Student: A tryptophan sits on one strand of this site, which also takes in a helix and loops. The target is a Ycf34 family protein: MCICVNCAYVDRCQTYHTVETVHQQPHLSEEPDFEPVHPLINVNLYDHGQGMEWDVVGCESFTEETGRWARLRPGELIPT

The binder is a nanobody, numbered sequentially along its chain, which starts as: EVQLVESGGGLVQAGGSLRLSCVASGISIDDGLNAWYRQPPGNERDWVATIADYLTPDADSVKGRFTVSRDNAKNTLYLQMNSLEPEDTATYYCWDKDNNIWGQGTLVTVSS

Predicted structure:
Amino acid sequence: MCICVNCAYVDRCQTYHTVETVHQQPHLSEEPDFEPVHPLINVNLYDHGQGMEWDVVGCESFTEETGRWARLRPGELIPT
Amino acid sequence: EVQLVESGGGLVQAGGSLRLSCVASGISIDDGLNAWYRQPPGNERDWVATIADYLTPDADSVKGRFTVSRDNAKNTLYLQMNSLEPEDTATYYCWDKDNNIWGQGTLVTVSS
């Protein structure tokens, strides 16, 4: 579970935009303008490295706004 | 035809540097996930480094020594390898996730 879904910057964040690309999810923004400080990313590999899952587990720029992703995409399931 | 072709491998002494290239044909690699993997002799293929959008994470085994980049004008993926160690000896492959295609590989041998 990526912490970014509860971050005030989720729809502007270059790190989260990249996570969306890796997970083949639709982008909240096509041109994110925010570069976060020190995102901590776990890269989990499966299927002999052909499967890849990125999880942002920390970030110095994290600004908590619980439920922000869900408010931007009402009625949609939160990506895991 | 769709293919990826690696080049730039060879014999290099420990502590040296080498730059690998991966030229894509029939597909574009400028917006997506591309990666380098390596297969040491007698071992399984291991992840080395990825480039996707704004980030380029690398495996702990190469942390800070290898840099992946793309040149969109040449449709080419690069791997700059510095401070090479004998343990880096392997066949290096580039991979395009969207089309799930691999190159044929380029051999890198690092001698003591």

How do they meet?

Tutor: The binder's CDR2 lies against the target's helix, around T18, and its strand residues, including that tryptophan, W54. Binder framework residues reach the target's G49 and Q50 loop. All structures and outcomes here are computed, not measured.

Student: Do D53→E, L55→D and P57→R in CDR2 improve binding?

Tutor: No, predicted binding is worse. Originally, D53 hydrogen-bonds to target H17 and T21, while L55 and P57 cover target I41, V43 and W54. This candidate cannot be placed reliably, but charges probably suit that hydrophobic patch poorly.

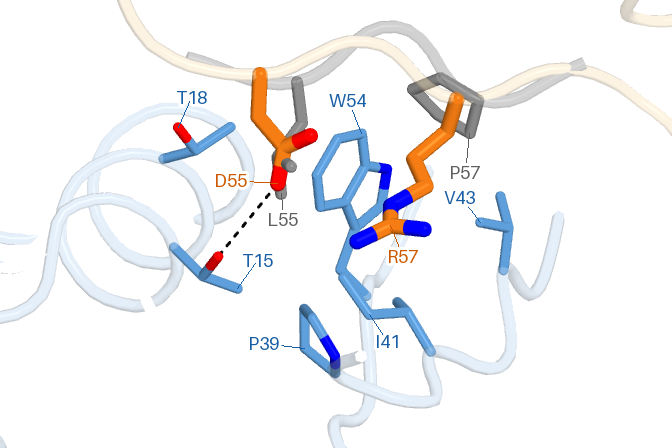
L55→D and P57→R near target I41, V43 and W54, with old side chains gray, new ones orange and target residues blue. In every panel, a dashed line is a polar contact in that particular model; the description keeps to bonds found in a majority of the models.

Student: Which direction does binding move with L33→F and K97→R?

Tutor: Upward in the prediction, making this the running best. In CDR1, F33 keeps leucine's contact with target V22. In CDR3, where lysine only grazes the target, R97 hydrogen-bonds to the backbone of target T21 and V22 and rests against Q24. Arginine suits exposed carbonyls at a helix end, though either substitution could explain the gain.

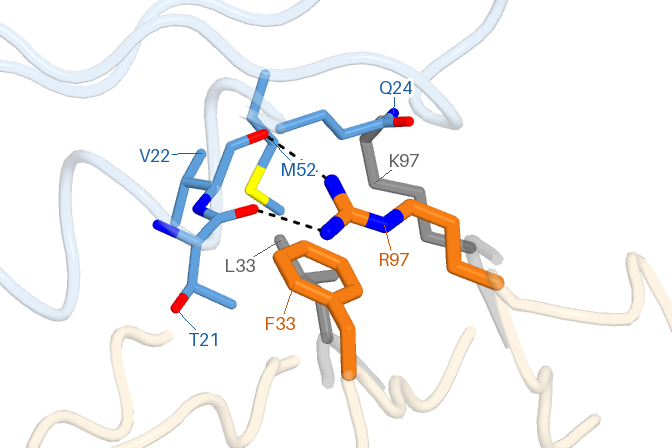
K97→R and L33→F near target T21, V22, Q24 and M52.

Student: Is binding impaired by T50→L, D53→N and Y54→V?

Tutor: Yes, severely in the model. The substitutions remove D53's charge beside target H17 and Y54's ring against target Q14, H17 and P32. Without a dependable structure, the cause stays uncertain.

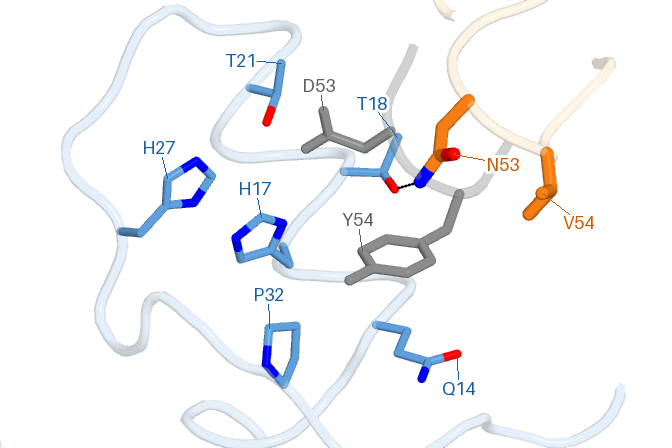
D53→N and Y54→V near target Q14, H17, T21 and P32.

Student: Does R97→F improve binding?

Tutor: No, it weakens predicted binding. Phenylalanine still touches target Q24, but its side chain cannot donate hydrogen bonds to the target backbone. Binder N100 also loses its bond to target Q50. Packing alone seems a poor replacement.

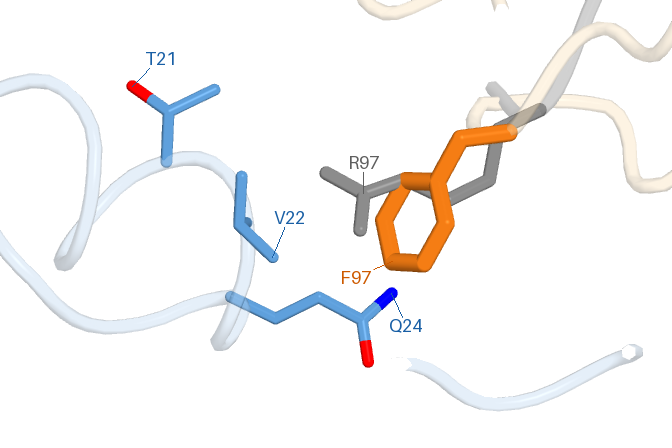
R97→F near target T21, V22 and Q24.

Student: Which way does binding move with D53→E alone?

Tutor: Nowhere; the prediction stays about flat, and D53 remains. The longer acid keeps the hydrogen bonds to target H17 and T21 and adds one to T18, while binder Y54 loses contact with target H17. These effects may cancel.

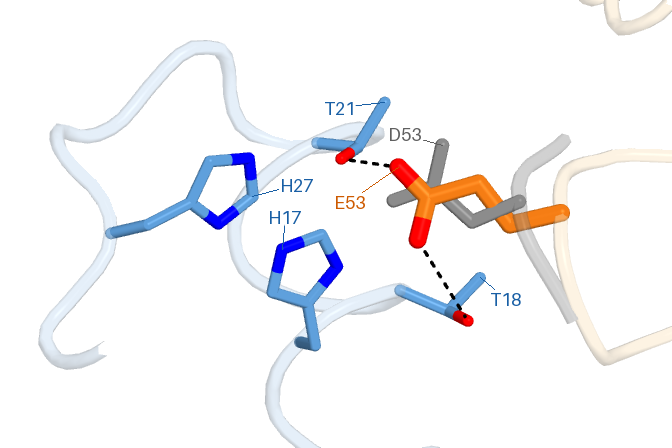
D53→E near target H17, T18 and T21.

Student: Is binding impaired by T50→Y, P57→G and R97→Y?

Tutor: Yes, predicted binding falls sharply. Y50 reaches target V43 and W54, but G57 gives up proline's contact with that tryptophan, and Y97 lacks arginine's backbone bonds. The binder also shifts, so blame is hard to assign.

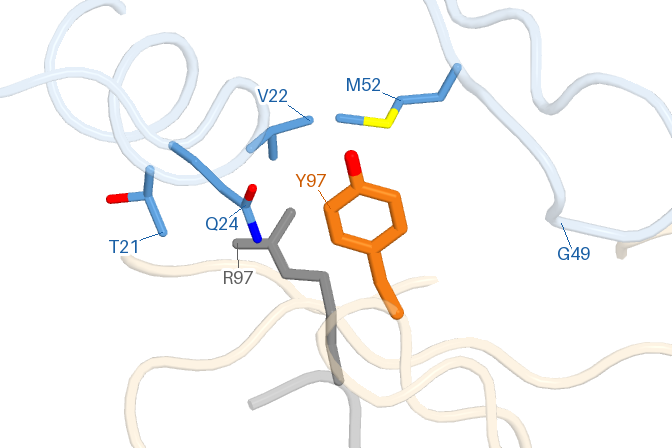
R97→Y near target T21, V22, Q24 and M52.

Student: Does P57→V improve binding?

Tutor: Yes, the predicted gain is large, and this becomes the running best. Proline touches only target W54, whereas valine reaches target V43, M52 and W54. Binder F33 and T50 also settle against target M52, although binder N100 loses its hydrogen bond. The branched hydrophobic side chain probably fits this strand surface more snugly.

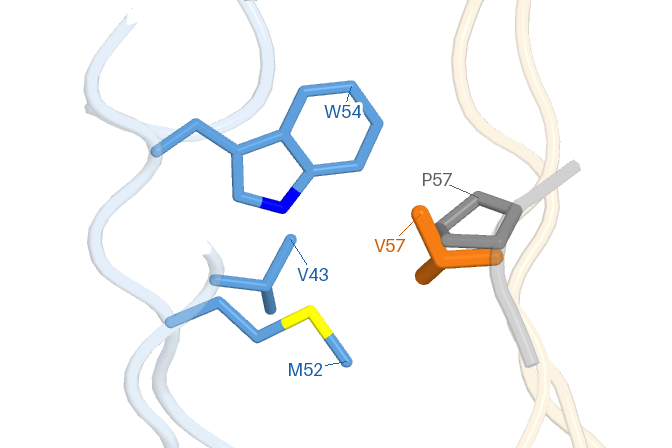
P57→V near target V43, M52 and W54.

Student: Where does binding go with A52→V, D53→E and L55→I?

Tutor: Upward in the model, and all three enter the running best. Where alanine only brushes the helix, V52 nestles against target T18, T21, V22 and W54. I55 adds target I41 and E53 bonds to target T18, though binder Y54 loses its helix contacts. Since D53→E alone is neutral earlier, fuller hydrophobic packing is a plausible explanation.

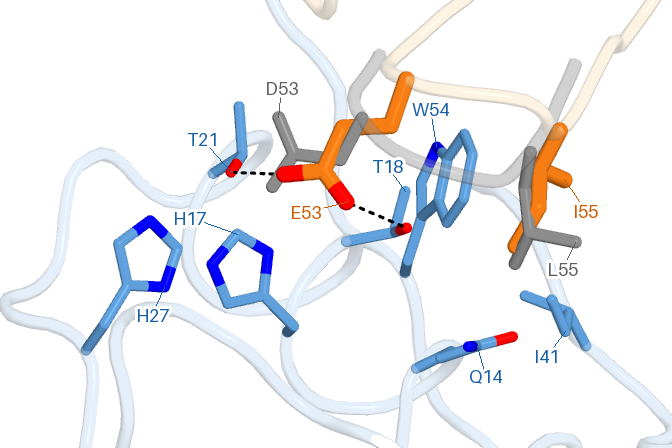
D53→E and L55→I near target H17, T18, I41 and W54.

Student: Is binding impaired by F33→K and E53→D?

Tutor: Yes, greatly, by prediction. K33 gains a hydrogen bond to the backbone of target Q50 but abandons target V22. D53 keeps the bond to target T18 and loses those to H17 and T21. Both may loosen the hold on the helix.

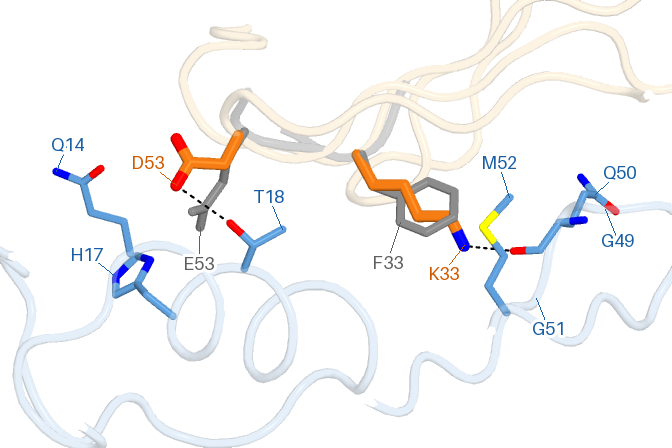
E53→D and F33→K near target H17, T18, Q50 and M52.

Student: Do T50→W and V52→S improve binding?

Tutor: No, computed binding is far worse. W50 adds contact with target W54, but S52, despite bonding to target T18, loses valine's packing against target T21, V22 and W54. The binder shifts, and its Y37 loses bonds to the target loop. Added bulk, lost packing or both could be responsible.

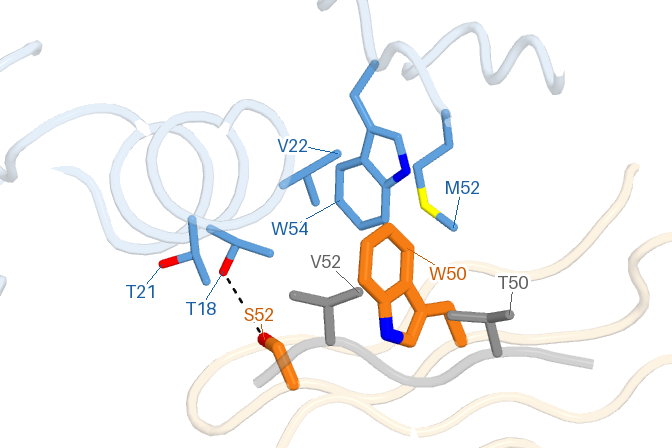
V52→S and T50→W near target T18, V22, M52 and W54.

Student: Which direction does binding move with D31→N and F33→S?

Tutor: Steeply downward in the prediction. Binder position 31 has little contact either way, while S33 loses the ring's packing against target V22 and M52. That loss is the likelier cause, though it is not isolated.

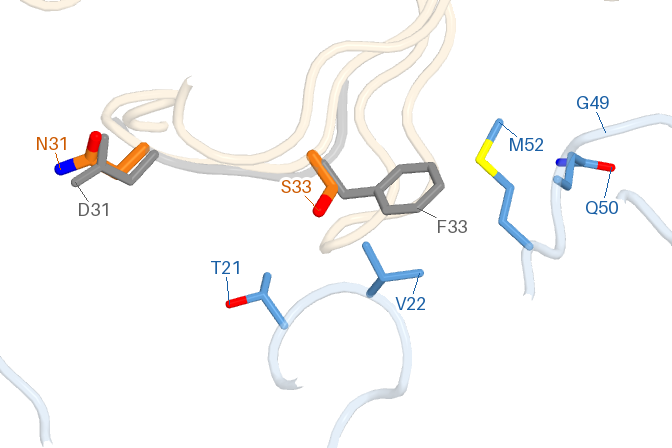
F33→S and D31→N near target T21, V22 and M52.

Student: Is binding impaired by D31→G, T50→N and W95→F?

Tutor: Yes, the modelled loss is large. G31 gives up only a marginal contact, and N50 still touches target M52. The smaller F95 loses tryptophan's contact with target Q50, and binder Y37 and W47 lose contacts nearby, suggesting a weaker hold on that loop.

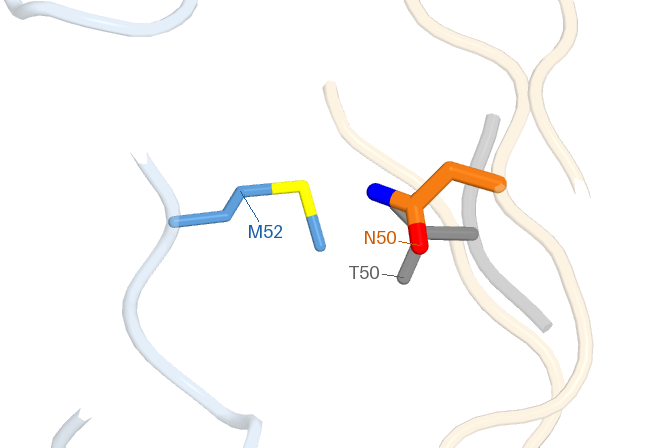
T50→N near target M52.

Student: Does E53→N improve binding?

Tutor: No, it is predicted to bind worse. Asparagine bonds to target T18 but loses glutamate's packing and its bonds to target H17 and T21. A shorter, neutral side chain apparently serves this polar patch less well.

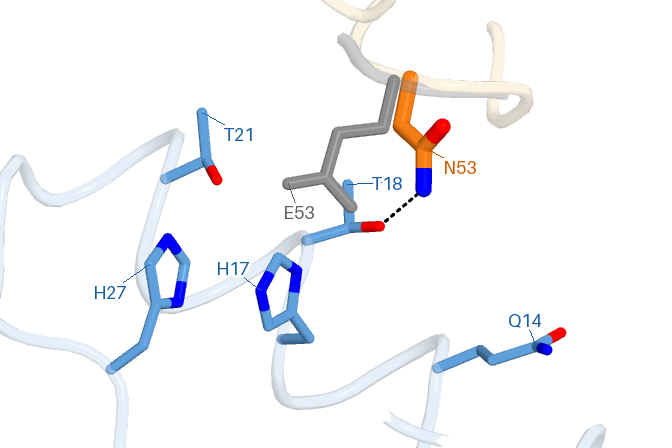
E53→N near target H17, T18 and T21.

Student: Which way does binding move with V57→D and W95→L?

Tutor: Far downward in the model. D57 loses valine's packing against target M52 and W54, and L95 no longer holds target Q50. A charge beside hydrophobic strands and a missing ring may both contribute.

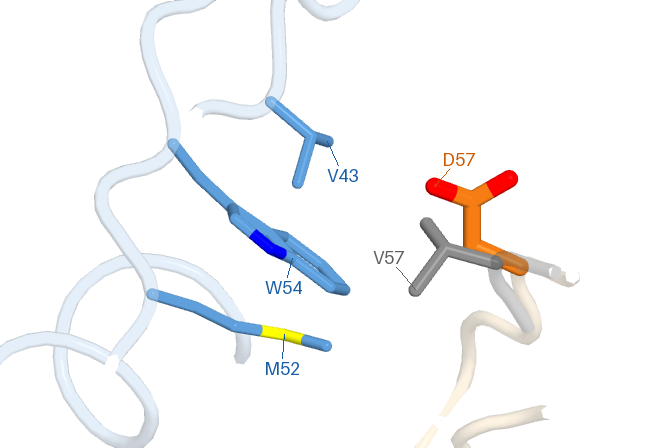
V57→D near target V43, M52 and W54.

Student: Is binding impaired by F33→N and R97→P?

Tutor: Yes, expected binding is much weaker. N33 only skims target V22 and leaves target M52, while P97 loses all of arginine's contacts. Together they remove much of the grip around the helix end, which probably explains the drop.

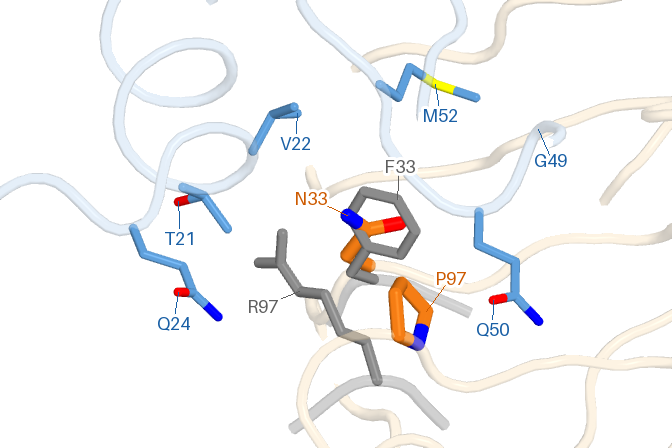
R97→P and F33→N near target T21, V22, Q24 and M52.

Student: Do E53→D, I55→L and N100→F improve binding?

Tutor: No, predicted binding is worse. D53 keeps bonding to the helix, but L55 loses target I41, and F100 loses asparagine's faint touch on target Q50. Binder Y37 also loses bonds to that loop. The contacts do not single out one cause.

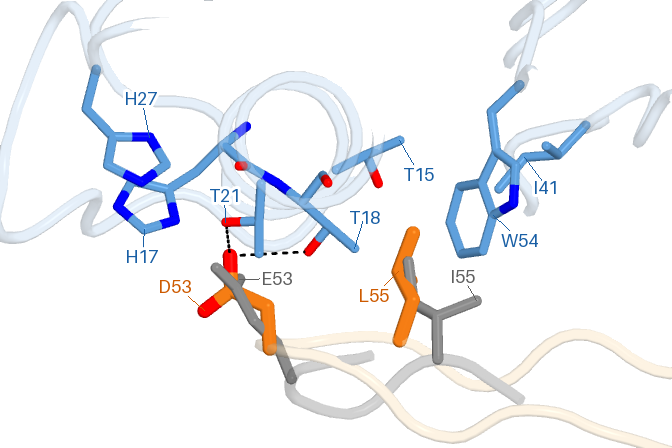
E53→D and I55→L near target H17, T18, I41 and W54.

Student: Which candidate is best overall?

Tutor: The one carrying L33→F, A52→V, D53→E, L55→I, P57→V and K97→R, predicted to bind far better than the start, with a confidently modelled interface: EVQLVESGGGLVQAGGSLRLSCVASGISIDDGFNAWYRQPPGNERDWVATIVEYITVDADSVKGRFTVSRDNAKNTLYLQMNSLEPEDTATYYCWDRDNNIWGQGTLVTVSS

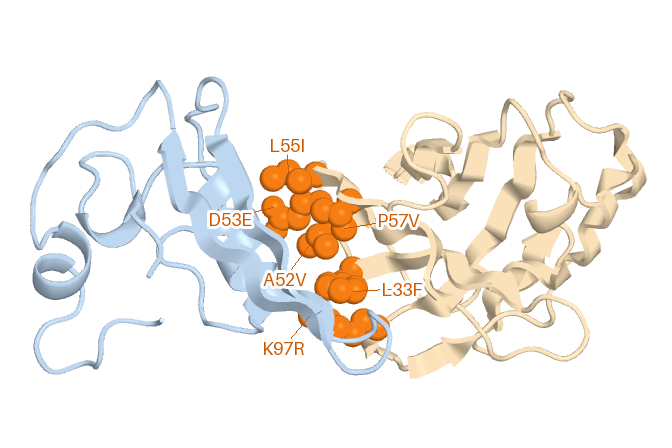
The final complex, with the target pale blue, the binder pale orange and side chains differing from the start as orange spheres.

Student: So what does this target want from a binder?

Tutor: The predictions favor branched hydrophobic side chains at binder positions 52, 55 and 57, surrounding target W54, with the clearest evidence for V57. Along the helix, they favor binder F33 bridging target V22 and M52, an acid at binder position 53 facing target H17 and T21, and binder R97 bonding to the backbone at the helix end. They also favor keeping binder Y37, W47 and W95 against the target's H48 to Q50 loop.

They disfavor a neutral amide at binder position 53 and losing arginine at 97. Judging only from combined substitutions, they also disfavor charges at 55 or 57, polar side chains at 33 or 52, smaller ones at 95, and replacing T50.